# Shaping an antibody against a fungal homeodomain

The surface covered by this antibody was a loop and the neighbouring helices of a homeobox-domain-containing protein from Conidiobolus coronatus. The binder was an Fv, a pair of heavy and light variable domains.

Target sequence: MNGRLRSRSQSKSFLPRRKRVTTKQLQVLNEQFKKNPFPSIEQRSKLSDILDISAKSIQIWFQNKRQTIRNNY

Starting antibody: VH: EVQLQQSGAELVKPGASVKISCKASGYTSTHDLMNWVKQSRGKSLEWIGYIYLKSGATNYNQRFKGKATLTVDKSSSTAYIQLNSLTSEDSAVYYCARLNILRYDALDYWGQGTSVTVSS VL: DIVMTQTTSSLSASLGDRVTISCRASQDINNTLNWYQQKPDGTVKLLLYYTSNLASGVPSRFSGSGSGTDYSLTISNLEPEDIATYYCQQGLDVPMTFGGGTKLEIK

Structure prediction before any mutation:
Amino acid sequence: MNGRLRSRSQSKSFLPRRKRVTTKQLQVLNEQFKKNPFPSIEQRSKLSDILDISAKSIQIWFQNKRQTIRNNY
Amino acid sequence: EVQLQQSGAELVKPGASVKISCKASGYTSTHDLMNWVKQSRGKSLEWIGYIYLKSGATNYNQRFKGKATLTVDKSSSTAYIQLNSLTSEDSAVYYCARLNILRYDALDYWGQGTSVTVSS
Amino acid sequence: DIVMTQTTSSLSASLGDRVTISCRASQDINNTLNWYQQKPDGTVKLLLYYTSNLASGVPSRFSGSGSGTDYSLTISNLEPEDIATYYCQQGLDVPMTFGGGTKLEIK
């Protein structure tokens, strides 16, 4: 389910250049991060299929999450 | 002071198995990815895999699937690598090295290395 | 797998020299490049992480630079204890991969 089929009617949204992660997608990503904060290509491919997010975007998300945790200390 | 102490050198016959230990001390290790790295004589470093001490989750280099098994004993802060069906190609120095996810995406402390020699 | 290449396998230099060791990645690694020093006795230490950050206790004569696929380690004012083999390593992706190493000898 790509978010472009359902526009943001109240905000008069135009096609964004990239999609934002939904609350449910974020929950899955955070749960997977707790289990394994450095996923392999195979694990990212599985997440990509489940979440309909590119494997590269998932790689970047995990890298950014690790950096965010470090910066908050 | 973080220290990773590995078990001693192994001389084994082809077909045998060996289990190398890596004991972490000087800190609480639950946020560690404990990595294992192989170095054959005169060659570069080759990443084998890691085990995440918090969850027990593992990632293996595809080249070592079936060869290496990573485990951890959380109560003693000790990680293990078991190498199966040994051949002369498995003769190398094996290092443990940690990646602490609260510090760096890097192997910031290394064990002293464990030499494994498989007699031909 | 991301291939890391150190084209110079061995390097000789004099005490006090400035030395640069190169490392190239087979694809953009977004500055996730680490450097390790392996002494002749086999001891391995982290020198630099994320391209240019010095690890704890590493002398300031070590520095790192680069981006994209091209990275370098520079050692200024070479000291006798710098006799070692230097490895680059990408930390972006699994499997983590190392360069072939550059052995530094001091004349």
């Amino acid at each position: 389910m790509n978010g472009r089929l359902r526009s943001r009617s109240q905000s008069k949204s135009f096609l964004p250049r990239r999609k934002r992660v939904t609350t449910k997608q974020l929950q899955v990503l955070n749960e997977q991060f707790k289990k394994n904060p450095f996923p392999s290509i195979e694990q990212r491919s599985k997440l990509s299929d489940i979440l309909d997010i590119s494997a590269k975007s998932i790689q970047i998300w995990f890298q950014n999450k690790r950096q965010t945790i470090r910066n908050n200390y | 002071e973080v220290q990773l102490q590995q078990s001693g050198a192994e001389l084994v016959k082809p077909g045998a198995s060996v289990k190398i230990s890596c004991k972490a001390s000087g800190y609480t290790s639950t946020h560690d990815l404990m990595n294992w790295v192989k170095q054959s004589r005169g060659k570069s470093l080759e990443w084998i895999g890691y085990i995440y001490l918090k969850s027990g989750a593992t990632n293996y280099n595809q080249r070592f699937k079936g060869k290496a098994t990573l485990t951890v004993d959380k109560s003693s802060s000790t990680a293990y690598i078991q190498l199966n069906s040994l051949t002369s190609e498995d003769s190398a120095v094996y290092y443990c090295a940690r990646l602490n996810i609260l510090r760096y995406d890097a192997l910031d402390y290394w064990g002293q290395g464990t030499s494994v020699t498989v007699s031909s | 797998d991301i291939v890391m290449t150190q084209t110079t396998s061995s390097l000789s230099a004099s005490l006090g020299d400035r030395v640069t060791i190169s490392c190239r990645a087979s694809q953009d690694i977004n500055n996730t490049l680490n450097w390790y020093q392996q002494k002749p006795d086999g001891t391995v230490k982290l020198l630099l992480y994320y391209t240019s950050n010095l690890a704890s206790g590493v002398p300031s004569r070590f520095s790192g630079s680069g981006s994209g696929t091209d990275y370098s380690l520079t050692i200024s004012n070479l000291e006798p204890e710098d006799i070692a083999t230097y490895y680059c390593q990408q930390g972006l992706d699994v499997p983590m991969t190392f360069g072939g190493g550059t052995k530094l000898e001091i004349k």

All the structures and outcomes here came from model predictions, and none from experiment. Antibody residues are always labelled heavy or light and numbered sequentially along each chain; all other residues belong to the target. Each mutant carried two mutations and was compared with the parent sequence, meaning the best design up to that point.

## 1. Heavy Tyr50 to Arg, heavy Asn59 to Gln

We begin in CDR-H2. Heavy Tyr50 lay against Asn36 and Phe38, hydrogen bonding to Asn36 and the Phe38 backbone. Heavy Asn59 bonded to that backbone too and touched Ser40.

With Arg and Gln in their places, the mutant underperformed in silico. It could not be placed reliably on the target. Perhaps longer, more flexible side chains struggled to reproduce those closely spaced bonds.

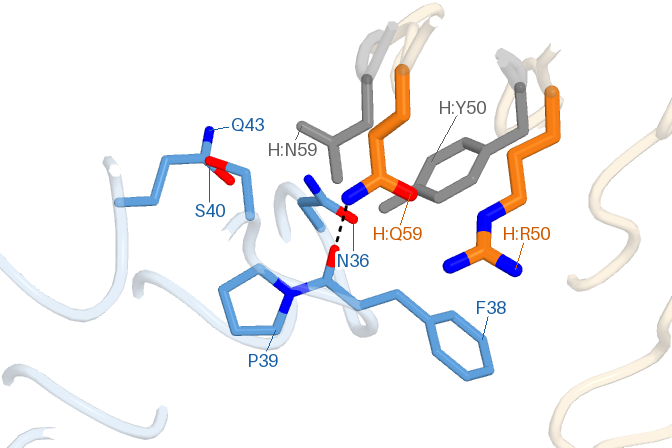
Heavy Tyr50 to Arg and heavy Asn59 to Gln near Asn36, Phe38 and Ser40, with old side chains gray, new ones orange and target residues blue. Here and below, any dashes link polar atoms that lie close in one sampled model; the discussion ignores those that don't recur across predictions.

## 2. Heavy Asp105 to Glu, light Gly91 to Leu

Heavy Asp105, in CDR-H3, formed salt bridges with Arg66 and Arg70, while light Gly91, in CDR-L3, only grazed Phe38.

The predicted effect was neutral, and the parent sequence stayed. Heavy Glu105 kept both salt bridges, and both new side chains reached Phe38, as did heavy Ile101. However, light Met96 lost Phe38 and light Leu92 lost Gln59, so gains and losses may have cancelled.

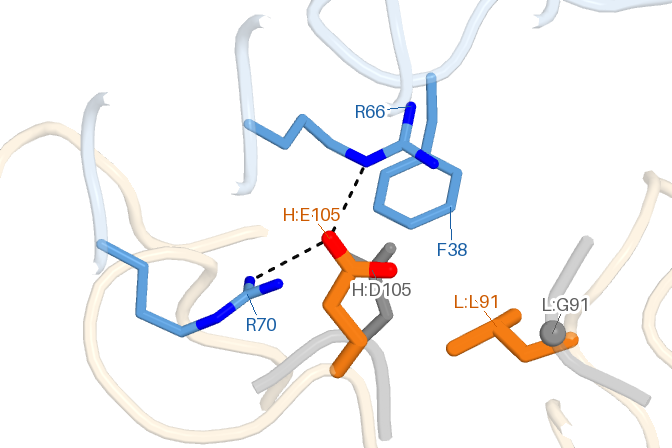
Heavy Asp105 to Glu and light Gly91 to Leu beside Phe38, Arg66 and Arg70.

## 3. Light Asp93 to Glu, light Val94 to Gly

Further along CDR-L3, light Asp93 touched Ile41 and paired with the charge of Arg44. Light Val94 rested on Phe38 and Ser40.

This mutant performed about as well as the parent sequence in silico and was set aside. Light Glu93 kept Ile41 but lost the salt bridge, light Gly94 merely brushed Ile41, and light Met96 left Phe38. Apparently these contacts contributed little here.

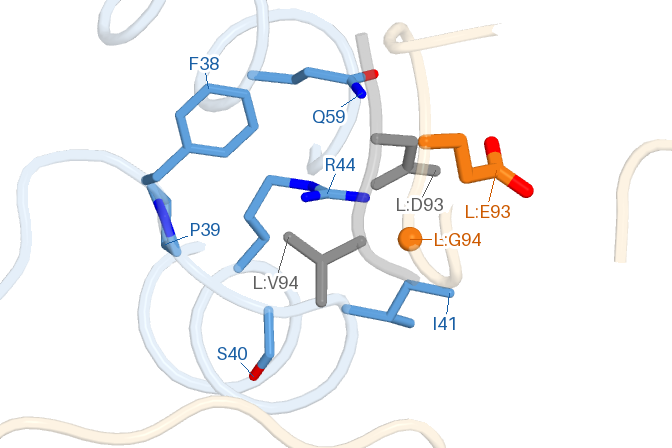
Light Asp93 to Glu and light Val94 to Gly near Phe38, Ser40, Ile41 and Arg44.

## 4. Heavy Asp105 to Leu, light Thr32 to Asp

Here heavy Asp105, the partner of Arg66 and Arg70, became hydrophobic. Light Thr32, in CDR-L1 and scarcely reaching Gln63, became acidic.

The modelled interface improved greatly, and this mutant became the parent sequence. Heavy Leu105 lay against Arg66, Gln67 and Arg70, while light Asp32 hydrogen bonded to Gln63. Light Asn30 also engaged Gln63 and light Tyr49 met Arg70, although heavy Ile101 lost its backbone bond to Arg70 and light Asp93 left Ile41.

Arginine has a greasy stem beneath its charged tip, which leucine can cover. Broader contact with this helix probably outweighed the lost salt bridges, but neither mutation could take the credit alone.

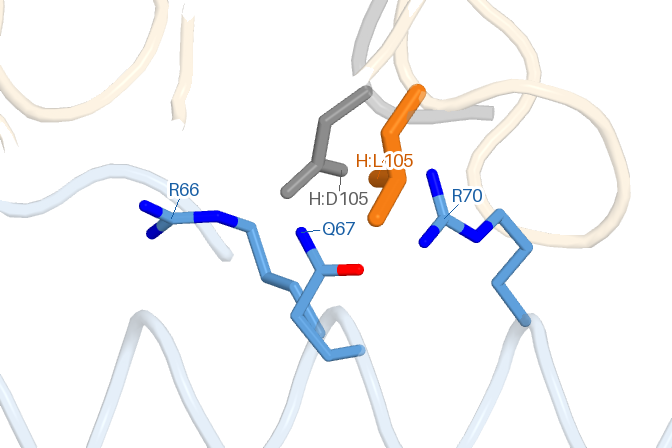
Heavy Asp105 to Leu beside Arg66, Gln67 and Arg70, with the old binder laid onto the new pose.

## 5. Heavy Leu33 to Gln, light Leu92 to Tyr

Heavy Leu33, in CDR-H1, covered Pro37 and Phe38. Light Leu92 leaned on Gln59 and Gln63, and its backbone bonded to Arg66.

Replacing both was expected to reduce affinity sharply. No dependable binding arrangement emerged. A polar amide may have suited the two nonpolar rings poorly, or tyrosine may have crowded the helix.

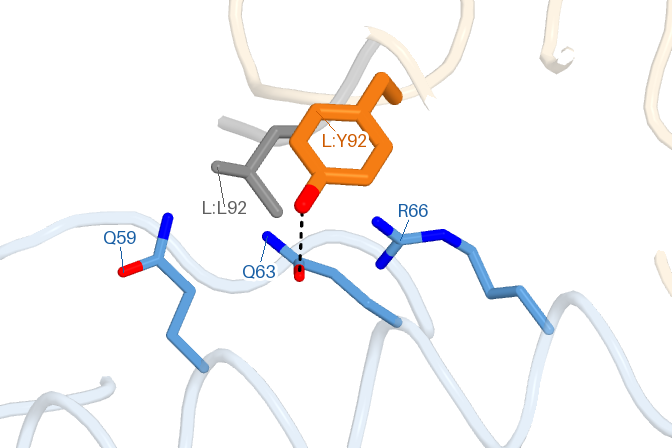
Light Leu92 to Tyr near Gln59, Gln63 and Arg66.

## 6. Heavy Tyr52 to Phe, light Val94 to Ile

These mutations removed a hydroxyl from heavy Tyr52, which contacted Lys35 and Pro37, and added a carbon to light Val94, which touched Phe38.

The predicted effect was strongly negative. Heavy Phe52 held Pro37 but lost Lys35, while light Ile94 spread across Phe38, Pro39 and Ser40. The hydroxyl may have mattered, or the extra bulk may have pressed on the loop.

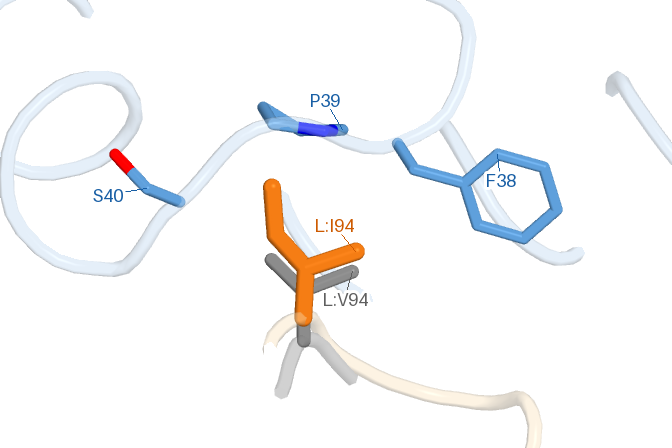
Light Val94 to Ile against Phe38, Pro39 and Ser40.

## 7. Heavy Tyr104 to Arg, light Tyr50 to Asp

Heavy Tyr104 bonded to Arg70 through its backbone. Light Tyr50, in CDR-L2, lay against Gln67 and Arg70.

With charges at both positions, the mutant underperformed badly in silico. The backbone bond survived and light Asp50 formed a salt bridge with Arg70, but the ring's packing vanished. Light Tyr49 also lost Arg70, and heavy Tyr52 lost Lys35. A salt bridge may have been poor compensation, and heavy Arg104 added positive charge near an already basic helix.

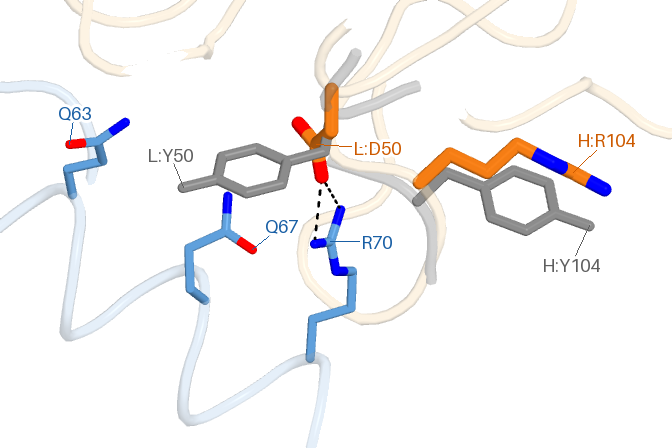
Light Tyr50 to Asp and heavy Tyr104 to Arg near Gln63, Gln67 and Arg70.

## 8. Heavy Ile101 to Asp, heavy Leu102 to Phe

In CDR-H3, heavy Ile101 lightly touched Phe33, Pro37, Arg66, Ile69 and Arg70. Its neighbour, heavy Leu102, rested on Tyr73.

The modelled interface deteriorated severely, leaving no trustworthy pose to inspect. Burying a charge among Phe33, Pro37 and Ile69 would plausibly be costly, though the phenylalanine could also have contributed.

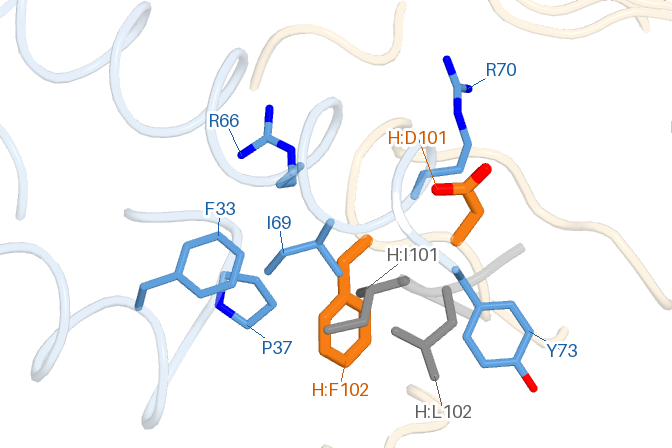
Heavy Ile101 to Asp and heavy Leu102 to Phe near Phe33, Pro37, Ile69 and Tyr73, with the mutant laid onto the earlier design's pose.

## 9. Heavy Ser55 to Ala, light Tyr50 to Asn

Heavy Ser55, in CDR-H2, touched Lys35 and hydrogen bonded to its backbone. Light Tyr50 spanned Gln67 and Arg70.

A large loss of affinity was expected. Heavy Ala55 made no lasting contact, and light Asn50 kept only Arg70. Light Ile29 gained a backbone bond to Gln63, but heavy Leu33 lost Pro37, heavy Tyr52 lost Lys35 and heavy Leu105 lost Gln67. Removing a hydroxyl and a ring seemed to loosen both sides of the site.

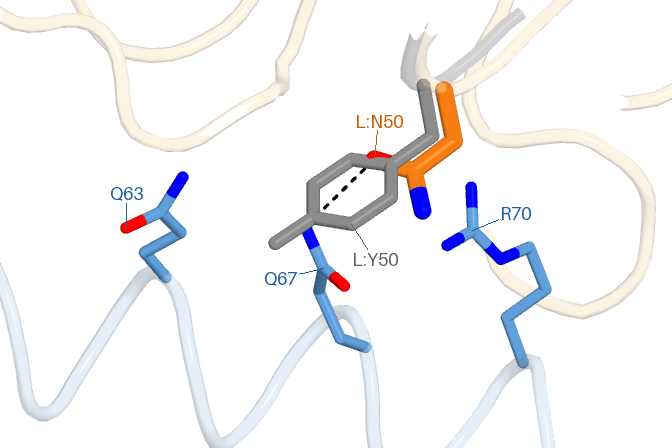
Light Tyr50 to Asn beside Gln63, Gln67 and Arg70.

## 10. Heavy Ile101 to Lys, light Tyr50 to Phe

This mutant put a positive charge at heavy Ile101, on the fringe of Phe33 and Pro37, and took the hydroxyl from light Tyr50, beside Gln67 and Arg70.

It fell far below the parent sequence in silico, and its placement was uncertain. Like aspartate, lysine may have been unwelcome in that largely nonpolar spot; the hydroxyl's role remained unresolved.

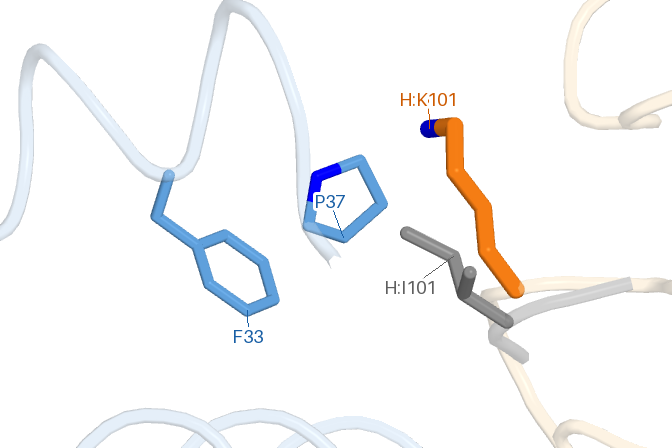
Heavy Ile101 to Lys near Phe33 and Pro37, with the mutant laid onto the earlier design's pose.

## 11. Heavy Thr58 to Pro, light Tyr49 to Gln

Heavy Thr58, in CDR-H2, hardly touched Asn36, whereas light Tyr49, a framework residue, sat against Arg70.

The predicted effect was heavily negative, and no convincing complex was found. Proline may have distorted the backbone beside heavy Asn59, while glutamine offered Arg70 no aromatic face.

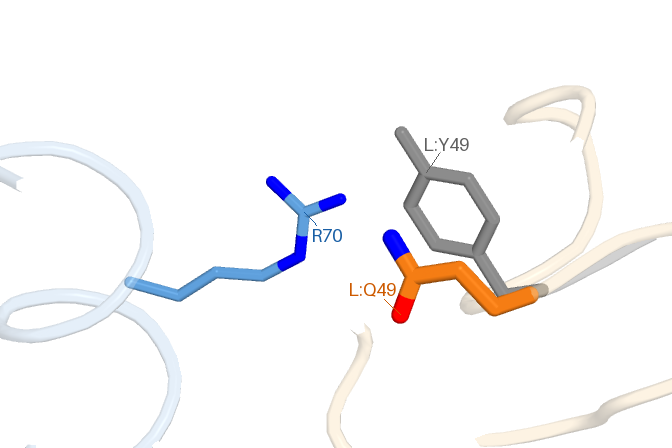
Light Tyr49 to Gln next to Arg70.

## 12. Heavy Leu102 to Gln, heavy Tyr104 to Thr

Back in CDR-H3, heavy Leu102 contacted Tyr73, and heavy Tyr104 held Arg70 through its backbone.

The mutant outperformed the parent sequence in silico and replaced it. Heavy Gln102 kept the packing against Tyr73 and added a hydrogen bond, while heavy Thr104 preserved the backbone bond. Glutamine's carbon stem and polar tip plausibly suited tyrosine's mixed character, although the smaller threonine may have helped too.

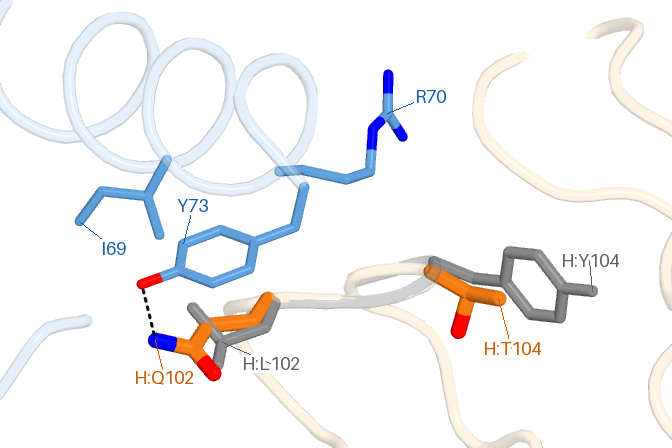
Heavy Leu102 to Gln and heavy Tyr104 to Thr near Ile69, Arg70 and Tyr73.

## 13. Heavy His31 to Tyr, light Gly91 to Thr

Heavy His31, in CDR-H1, had no consistent contact with the target, and light Gly91 only skimmed Phe38 and Arg66.

These mutations were expected to enhance affinity, and both were carried forward. Neither new residue gained a contact. Elsewhere, light Asp32 acquired a hydrogen bond to Gln67, and light Val94 left Phe38. Any benefit was probably indirect, as direct contacts did not explain it.

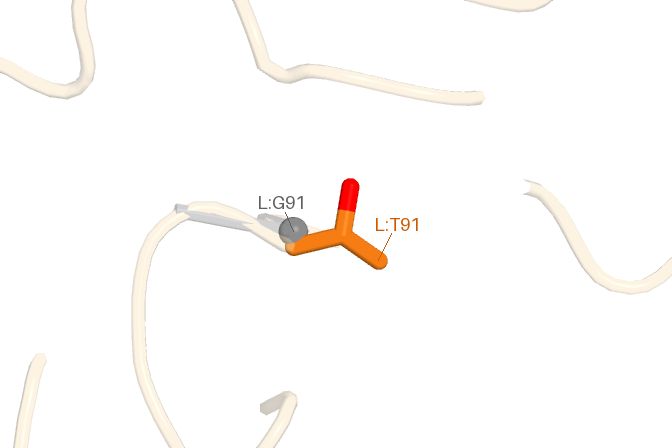
Light Gly91 to Thr, with no target residue close enough to be drawn.

## 14. Heavy Arg103 to Tyr, heavy Leu105 to Asp

Heavy Arg103 sat at the edge of Arg70 and Tyr73. Heavy Leu105, lying across Arg66, Gln67 and Arg70, returned to its original aspartate.

The modelled interface deteriorated. Heavy Tyr103 packed and hydrogen bonded with Tyr73, and heavy Asp105 regained both salt bridges and touched Phe38. Yet light Asp32 lost its bond to Gln67, light Tyr50 lost Arg70, and light Leu92 lost its bond to Arg66. This suggested that leucine helped seat the light chain against the helix.

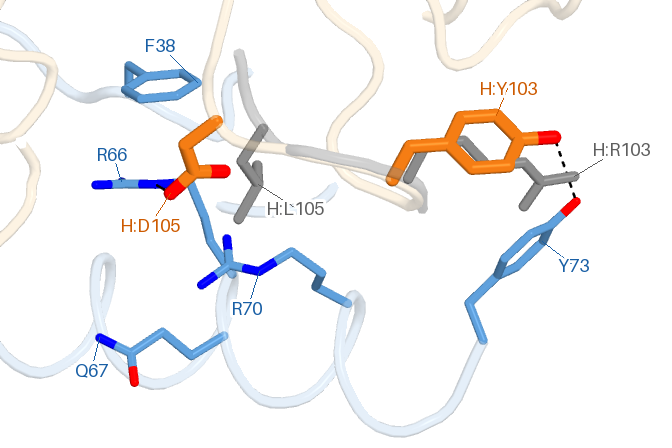
Heavy Leu105 to Asp and heavy Arg103 to Tyr near Arg66, Gln67, Arg70 and Tyr73.

## 15. Heavy Tyr52 to His, heavy Leu105 to Pro

Heavy Tyr52 covered Lys35 and Pro37, and heavy Leu105 covered Arg66, Gln67 and Arg70.

The predicted effect was markedly negative. Heavy His52 traded its packing for a bond to the Lys34 backbone, and heavy Pro105 retained only Arg70. Heavy Ser55 and heavy Ala57 lost Lys35 and Asn36, respectively. New contacts with Ile69 and Tyr73 apparently could not offset the weaker hold on loop and helix.

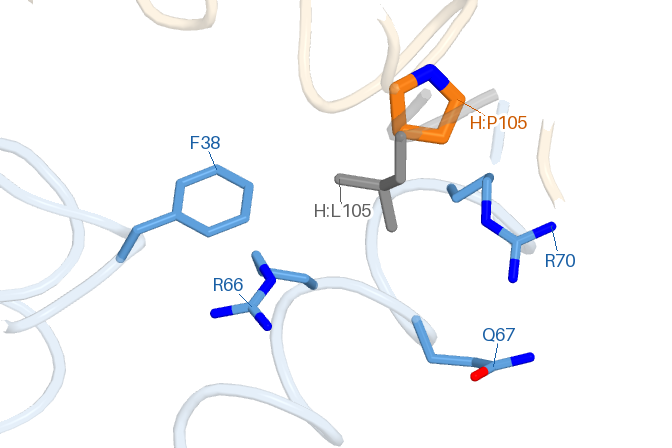
Heavy Leu105 to Pro near Phe38, Arg66, Gln67 and Arg70.

## 16. Heavy Gln102 to Phe, heavy Leu105 to Glu

Heavy Gln102 was hydrogen bonded to Tyr73, while heavy Leu105 lay along the helix from Arg66 to Arg70.

This pair was expected to reduce affinity substantially, and the pose could not be settled. Phenylalanine could not supply that hydrogen bond. Glutamate had been tolerated earlier in place of aspartate, but was perhaps a poor substitute for leucine.

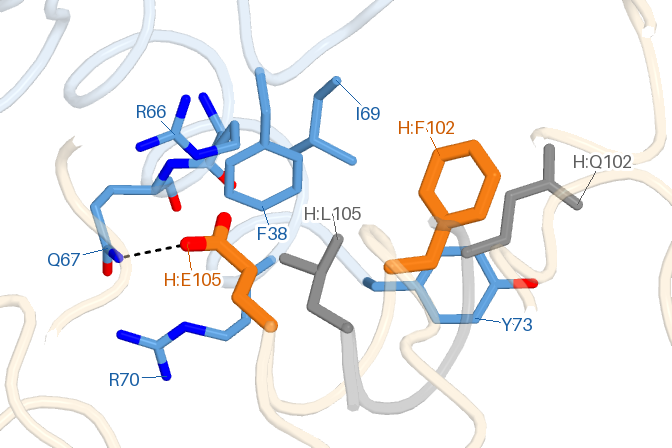
Heavy Leu105 to Glu and heavy Gln102 to Phe near Arg66, Gln67, Arg70 and Tyr73.

## 17. Heavy Tyr52 to Trp, light Leu92 to Thr

Heavy Tyr52, on Lys35 and Pro37, grew larger. Light Leu92, which touched Gln59 and Gln63 and bonded to Arg66, grew smaller and polar.

The mutant underperformed by a wide margin in silico. Heavy Trp52 added Lys34 to its contacts, but heavy Ser55 and heavy Ala57 again lost their partners. Light Thr92 made only a hydrogen bond to Gln63. Despite gains at Ile69 and Tyr73, the larger ring may have displaced CDR-H2 while threonine gave up useful packing.

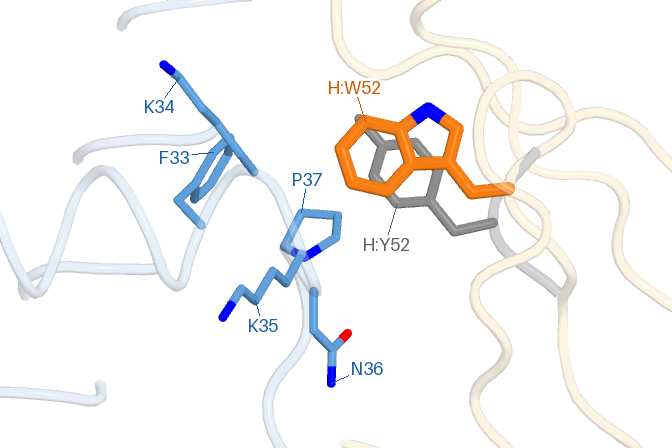
Heavy Tyr52 to Trp beside Lys34, Lys35, Asn36 and Pro37.

## What the predictions favored

Mutant 13 was the best design, with a confidently modelled interface and a large predicted improvement over the start. It carried heavy Tyr31, Gln102, Thr104 and Leu105, together with light Asp32 and Thr91.

Final antibody: VH: EVQLQQSGAELVKPGASVKISCKASGYTSTYDLMNWVKQSRGKSLEWIGYIYLKSGATNYNQRFKGKATLTVDKSSSTAYIQLNSLTSEDSAVYYCARLNIQRTLALDYWGQGTSVTVSS VL: DIVMTQTTSSLSASLGDRVTISCRASQDINNDLNWYQQKPDGTVKLLLYYTSNLASGVPSRFSGSGSGTDYSLTISNLEPEDIATYYCQQTLDVPMTFGGGTKLEIK

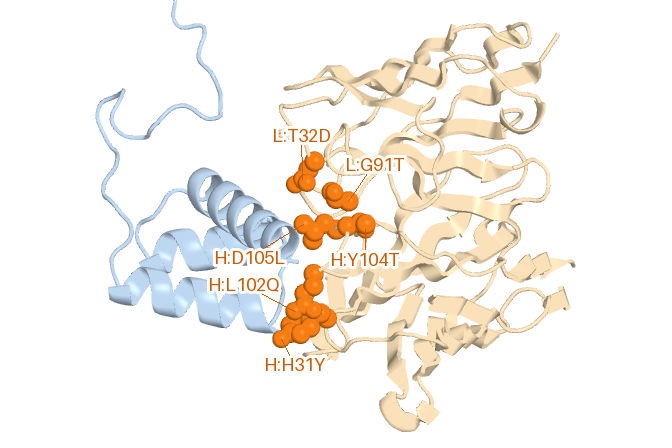
The final complex, with the target pale blue, the binder pale orange and side chains that differ from the start as orange spheres.

Mutations came in pairs, so individual preferences remained inferences. Around Phe33, Pro37 and Phe38, the predictions favored nonpolar cover from heavy Leu33 and heavy Ile101. Heavy Tyr50, Ser55 and Asn59 supplied hydrogen bonds from Lys35 to Phe38, and no mutant replacing heavy Tyr52 matched its parent sequence.

Along the helix, they favored packing heavy Leu105, light Leu92, light Tyr49 and light Tyr50 against the long polar side chains. Light Asp32 complemented this, bonding to Gln63 and Gln67 and, in the final model, forming a salt bridge with Arg66. At Tyr73, they favored heavy Gln102, which could both pack and hydrogen bond.

The predictions argued against charge at heavy position 101, phenylalanine at heavy position 102, and trading the packing around Arg70 for salt bridges, however inviting that arginine looked.